# Fitting a minibinder to the active-site face of thioredoxin

How does a small protein grip a surface where a tryptophan, a cysteine and prolines lie beside backbone groups and charged side chains? It has to cover nonpolar atoms without stranding polar ones away from water. That is the problem this site on thioredoxin from Parachlamydia acanthamoebae poses for a 73-residue minibinder.

Target sequence: MNYKNYFSALFLLLSAACFANEDIKTNSENSSKVFYLEEKLVSKEISVDELNDENFSSKIEEGYVLVDFFAPWCGPCRSFGPIFVKVAQDMQGIATFYKLNVDKASKTTSEYQVKSIPTIVLFRDGKEISRHVGSLTEEGLKEFVESNL

Starting binder: EIEELKKKYKKNPKKLREIFKKHFGDNPEMYEETKDLSDEEFVEKTFEILRKMKKYGILNEDFYEDLKEQVNQ

Predicted starting complex, target first:
Amino acid sequence: MNYKNYFSALFLLLSAACFANEDIKTNSENSSKVFYLEEKLVSKEISVDELNDENFSSKIEEGYVLVDFFAPWCGPCRSFGPIFVKVAQDMQGIATFYKLNVDKASKTTSEYQVKSIPTIVLFRDGKEISRHVGSLTEEGLKEFVESNL
Amino acid sequence: EIEELKKKYKKNPKKLREIFKKHFGDNPEMYEETKDLSDEEFVEKTFEILRKMKKYGILNEDFYEDLKEQVNQ
């Protein structure tokens, strides 16, 4: 086996599994670090944090923030939850997604006059800029956020 | 309506618990909120939830219909 064929085959394997060994010392640490980061990203579950009356104002203060007003006993809310989480993952870095339980955060729910659930409210730098009453499809929710950017 | 259903389920809290479990049995938050309630407290909590469903415009859920269908069983 000549040098170029061995190197090309090794490179293809390393690009599929990351850098296994370019330098004895640094390659081992770099390969482990890259593999660890890939495994962590693949296995990391992105969840949506829940807000309350005490932290709501500070959490919506900067950037684009989307809040799902829900209750655990609300059937449509339970069906929408996974969609909201999926879009939160897809739109990481574009908007921050939170949820709010109307039973636990009654002051905030009243302040924003949420009369139906689920209700999704979009904020920019602490101010409401749009809302949607009812659930949305994955594509509908993406469009709701994107059309208001 | 809801108050008449409540009166009937006060007399049969076992049936109410069955129906509640059918609709919320896989819901950890609802389990934690209801697991230590007496029958009287359970009836009160369940019907509080129904009134909130009405308040938020979602009263016509499968749960409410099931309560109406099974009230005389």

Structures and changes in binding alike are predicted here, not measured. Each step mutates the running best, initially the starting binder.

## Glu61Pro

Is predicted binding enhanced by Glu61Pro? No, it is essentially unaltered, and the starting design stays. Neither residue at this position in binder helix 5 makes lasting contact with the target, which may explain the indifference.

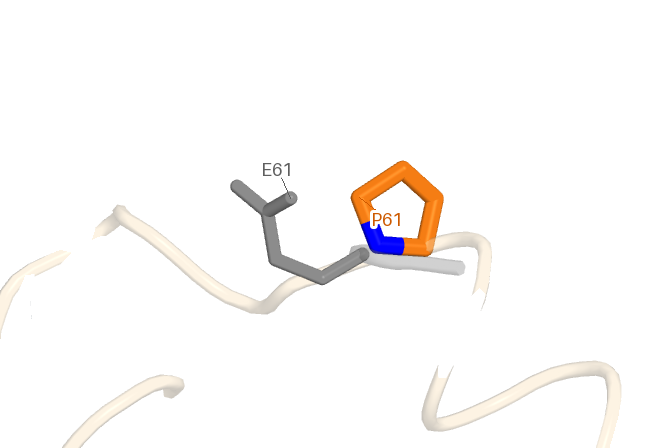
Glu61Pro, with the old binder overlaid on the new pose, the old side chain gray and the new orange; target residues, otherwise blue, are too distant to appear. Only one of the repeated predictions is pictured each time, with dashes for its possible hydrogen bonds; only those that persist from model to model count as bonds in the text.

## Lys55Tyr

Does Lys55Tyr raise predicted binding? It does, and the variant becomes the running best. In binder helix 4, lysine and tyrosine both only graze target Lys115. Removing a positive charge near another may help, but the contacts offer no clear explanation.

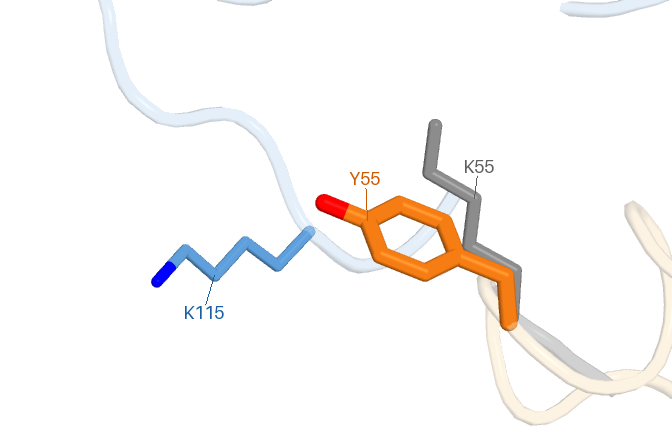
Lys55Tyr beside target Lys115.

## Tyr56Asp

Could Tyr56Asp boost affinity? No, it is predicted to reduce binding sharply and is dropped. The tyrosine in binder helix 4 lies against target Trp73, Val102, Lys115, Ser116 and Ile117. With aspartate, the binder cannot be placed reliably. A short, charged side chain probably cannot replace a ring on this partly nonpolar surface.

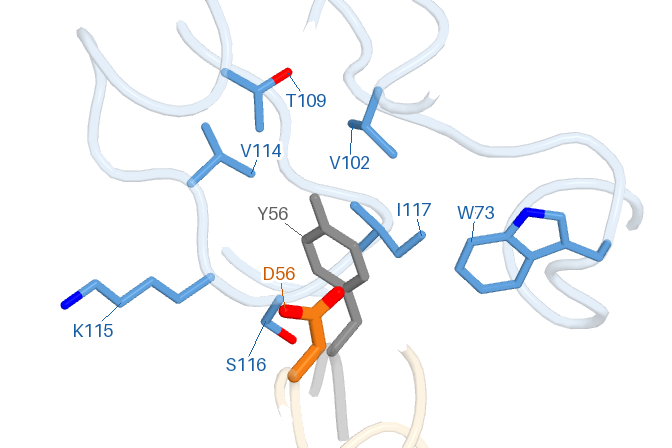
Tyr56Asp overlaid on the earlier pose, with target residues including Trp73, Val102 and Ile117.

## Glu29Asn and Ile58Phe

Is it true that Glu29Asn with Ile58Phe would favor binding? False; the pair strongly disfavors predicted binding and is discarded. Beforehand, Glu29 in binder helix 3 touches target Pro72, while binder loop residue Ile58 meets target Trp73, Cys74 and Ile117. The variant has no dependable modelled placement. Phenylalanine may crowd the site, but either mutation could be responsible.

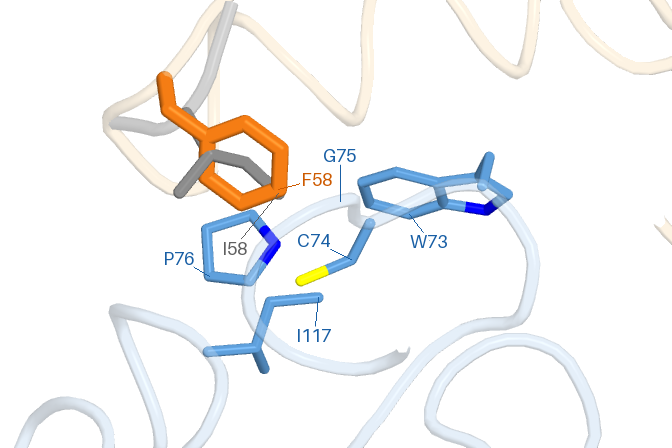
Ile58Phe with target Trp73, Cys74, Gly75, Pro76 and Ile117.

## Met30Leu and Glu65Gln

In which direction do Met30Leu and Glu65Gln shift affinity? Upward; predicted affinity rises, and both are carried forward. Leucine in binder helix 3 rests against target Pro72 and Trp73, as methionine does. Position 65, in binder helix 5, has no persistent target contact either way. The less flexible leucine may cover the same patch at lower cost, though its contribution is not isolated.

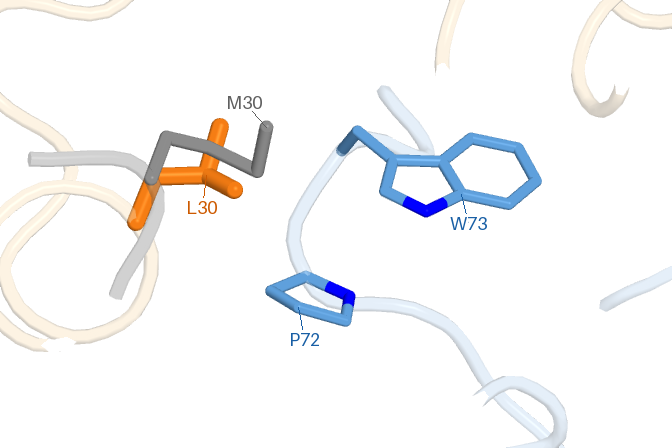
Met30Leu beside target Pro72 and Trp73.

## Leu30Glu and Lys52Phe

Do Leu30Glu and Lys52Phe compromise recognition? Yes, predicted recognition is severely compromised, and neither is kept. Binder Leu30 covers target Pro72 and Trp73, while Lys52 in binder helix 4 touches Trp73 and forms a salt bridge with target Asp103. How the variant would sit is uncertain. Putting charge against nonpolar rings and removing the salt bridge are both plausible costs.

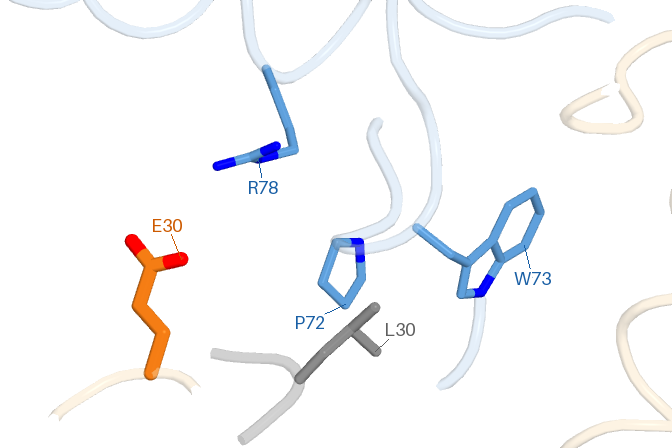
Leu30Glu overlaid on the earlier pose, with target Pro72, Trp73 and Arg78.

## Ile58Val

Is binding enhanced by Ile58Val? Yes, predicted binding is greatly enhanced, giving a new running best. The binder loop residue keeps target Cys74 and Ile117 as neighbors but trades Trp73 for Pro76. Binder Tyr56 also gains a backbone-to-backbone hydrogen bond with target Ile117. Valine is one carbon smaller, which may let the two main chains settle close enough to pair.

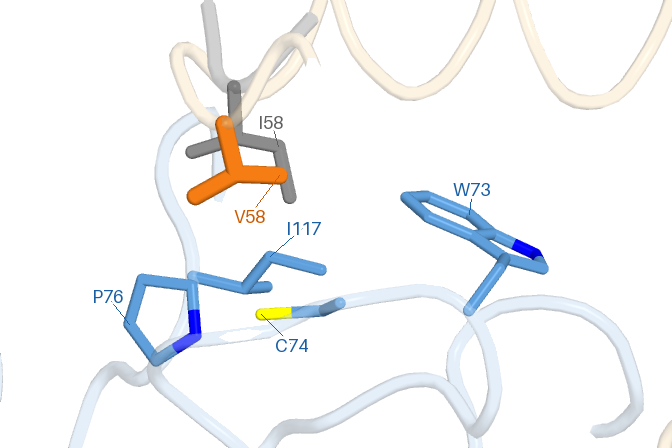
Ile58Val with target Trp73, Cys74, Pro76 and Ile117.

## Met53Ile and Tyr55Asp

Do Met53Ile and Tyr55Asp raise binding? They don't; they lower predicted binding steeply, and the running best stands. In binder helix 4, Met53 leans on target Trp73 and Tyr55 brushes target Lys115. No trustworthy arrangement emerges for the variant. Branched isoleucine may fit the tryptophan poorly, and aspartate may weaken the helix, but their effects cannot be separated.

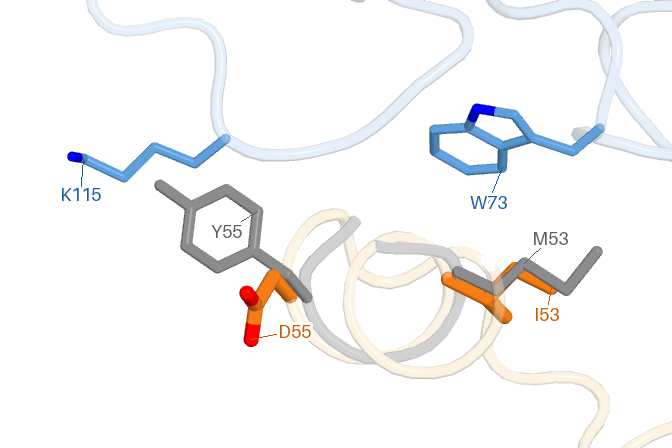
Met53Ile and Tyr55Asp with target Trp73 and Lys115.

## Glu29Tyr and Val58Met

Could Glu29Tyr with Val58Met boost affinity? No, the pair is expected to reduce binding greatly and is set aside. Binder Tyr29 retains contact with target Pro72. Binder Met58 adds target Trp73 to valine's contacts, and binder Lys52 now presses against target Asp103, but the backbone bond between binder Tyr56 and target Ile117 disappears. A longer residue at 58 may hold the chains apart, although Glu29Tyr could contribute.

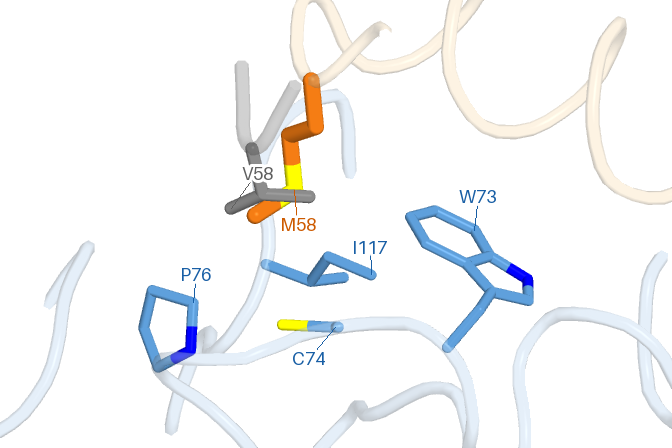
Val58Met with target Trp73, Cys74, Pro76 and Ile117.

## Tyr56Glu

Is it true that Tyr56Glu would favor binding relative to the running best? False; computed binding is far weaker, so tyrosine stays. Its ring spans the target surface from Trp73 to Ile117, whereas glutamate leaves the binder without a convincing placement. As with aspartate, the likely costs are lost ring contact and a charge that prefers water.

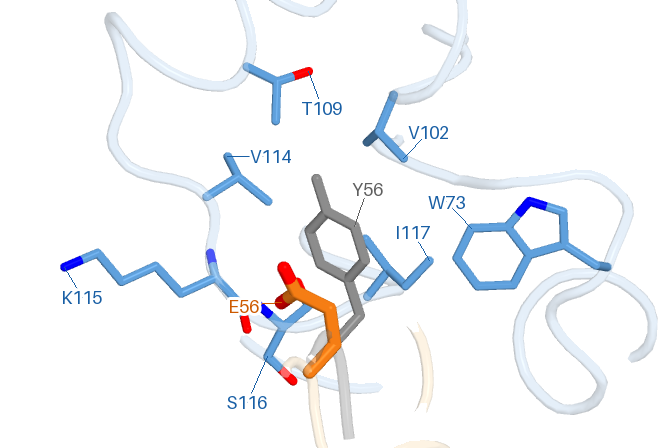
Tyr56Glu overlaid on the earlier pose, with target residues including Trp73, Lys115 and Ile117.

## Tyr56Trp

Which way does Tyr56Trp shift affinity? Downward; predicted affinity drops, and the mutation is not kept. Tryptophan retains tyrosine's neighbors and also reaches target Thr109 and Val114. However, target Ile117 loses both its backbone bond to this residue and its contact with binder Val58. The larger ring seems to gain reach by disturbing the adjacent fit.

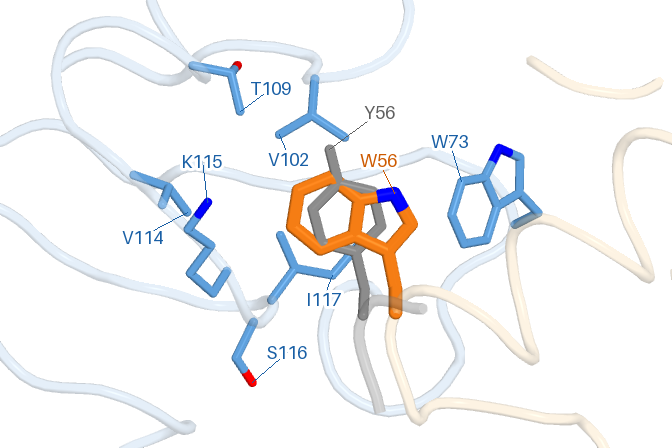
Tyr56Trp with target residues including Thr109, Val114 and Ile117.

## Ile49Thr

Does Ile49Thr compromise recognition? Yes, modelled recognition suffers, and isoleucine remains. Both residues touch target Trp73 from binder helix 4, so the contacts alone do not explain the loss. Smaller, more polar threonine probably makes a poorer cover for the indole ring.

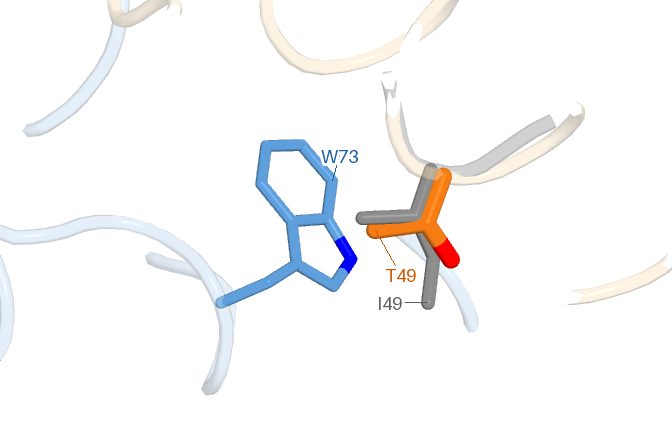
Ile49Thr beside target Trp73.

## Met53Arg

Is binding enhanced by Met53Arg? No, predicted binding is greatly diminished, and methionine is retained. Arginine still lies against target Trp73 and adds a hydrogen bond to its backbone, while binder Lys52 settles against target Asp103. Yet binder Tyr56 loses its backbone bond with target Ile117. Accommodating the long, charged side chain may shift the binder out of its preferred position.

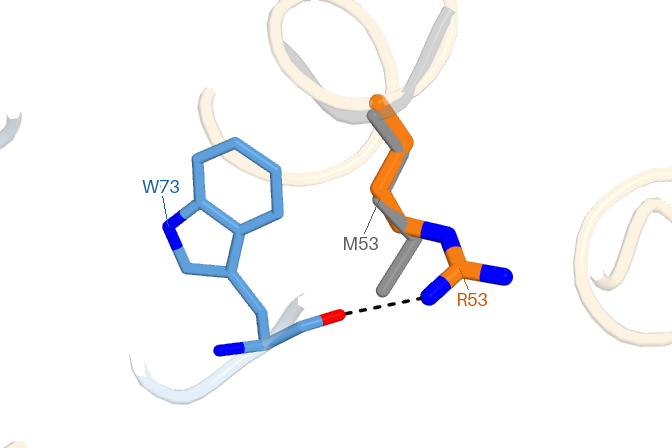
Met53Arg beside target Trp73.

## Lys52Arg

Does Lys52Arg raise binding? It doesn't; predicted binding is about flat, so lysine stays. Arginine preserves the contact with target Trp73 and the salt bridge with Asp103, adding packing against Asp103 and a hydrogen bond to the backbone of target Val102. A long, positive side chain may already supply what this position needs.

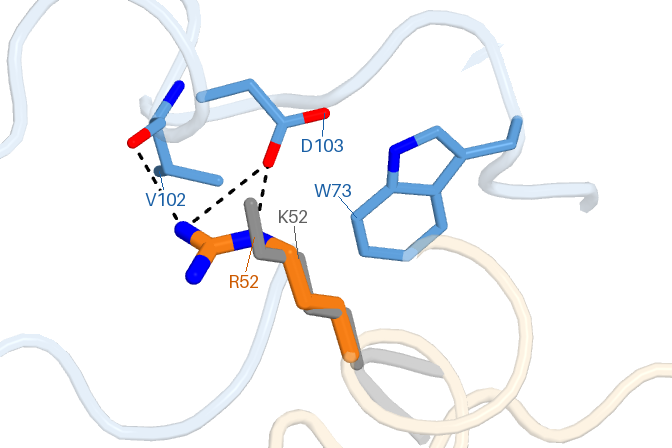
Lys52Arg with target Trp73, Val102 and Asp103.

## Tyr56Leu

Could Tyr56Leu boost affinity? No, it is predicted to reduce binding sharply and is rejected. Leucine touches target Trp73, Lys115 and Ile117, keeps the backbone bond to Ile117 and hydrogen-bonds through its backbone to target Ser116. It no longer packs against target Val102 or Ser116. Backbone pairing thus appears insufficient without the broad surface of a ring.

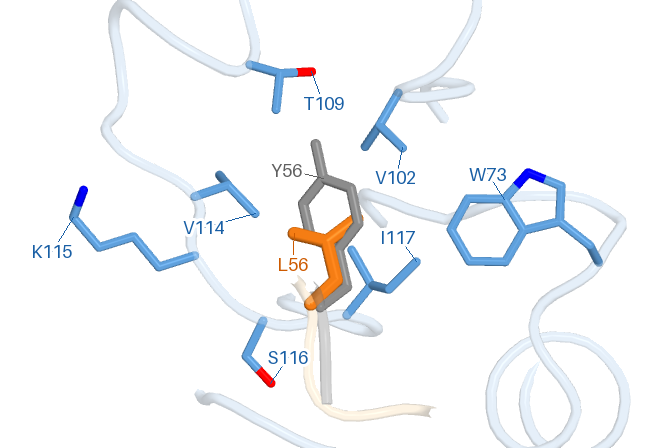
Tyr56Leu with target residues including Trp73, Val102, Ser116 and Ile117.

## Glu29Arg

Is it true that Glu29Arg would favor binding? False; predicted binding is essentially unaffected, and glutamate stays. Arginine replaces a like-charge encounter with target Glu50 by a salt bridge and touches target Phe70 as well as Pro72. It also approaches the target's positive Lys99, so the new repulsion may offset the gains.

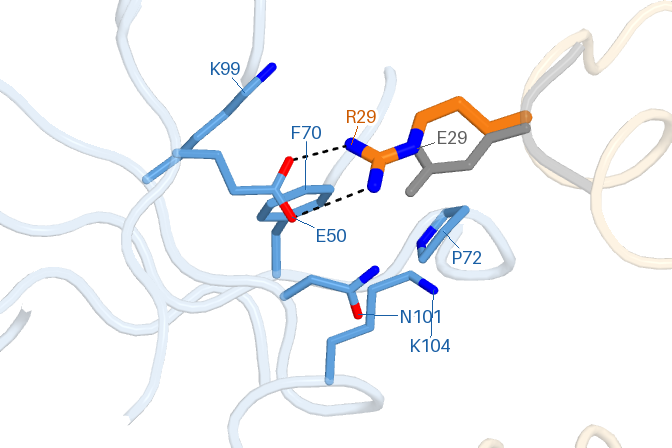
Glu29Arg with target residues including Glu50, Phe70, Pro72 and Lys99.

## The resulting design

Which design comes out best? The one carrying Met30Leu, Lys55Tyr, Ile58Val and Glu65Gln, which is predicted to bind far better than the start and has a confidently modelled interface.

Final binder: EIEELKKKYKKNPKKLREIFKKHFGDNPELYEETKDLSDEEFVEKTFEILRKMKYYGVLNEDFYQDLKEQVNQ

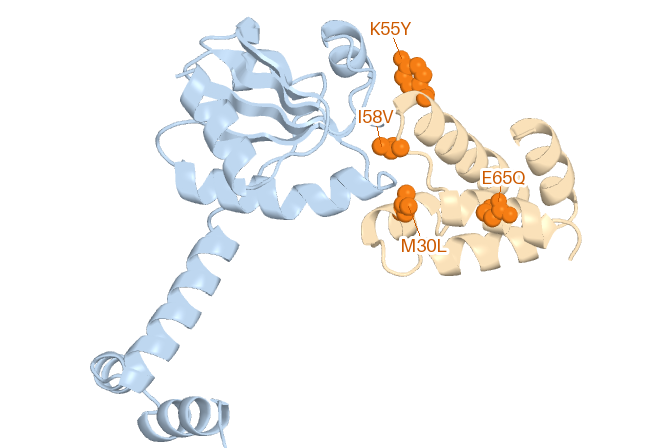
The final complex, with the target pale blue, the binder pale orange and side chains that differ from the start as orange spheres.

## What does this target want from a binder?

The predictions favor a nonpolar cover for target Trp73, supplied by binder Leu30, Ile49, Met53 and Tyr56. At binder position 56 they prefer tyrosine to tryptophan, and much prefer it to leucine or an acidic residue. At 58 they favor compact valine, which appears to allow binder Tyr56 to pair with the backbone of target Ile117.

Around this core, lysine or arginine at binder position 52 suits target Asp103, and position 29 accepts either charge. Binder Asn27 hydrogen-bonds to target Pro72 and Arg78, though its importance is untested. Tyrosine is preferred to lysine at binder position 55 for unclear reasons.

The predictions argue against polar or charged replacements in the cover over Trp73 and against extra bulk at 56 and probably 58. Added contacts do not rescue the variants that lose the backbone pairing.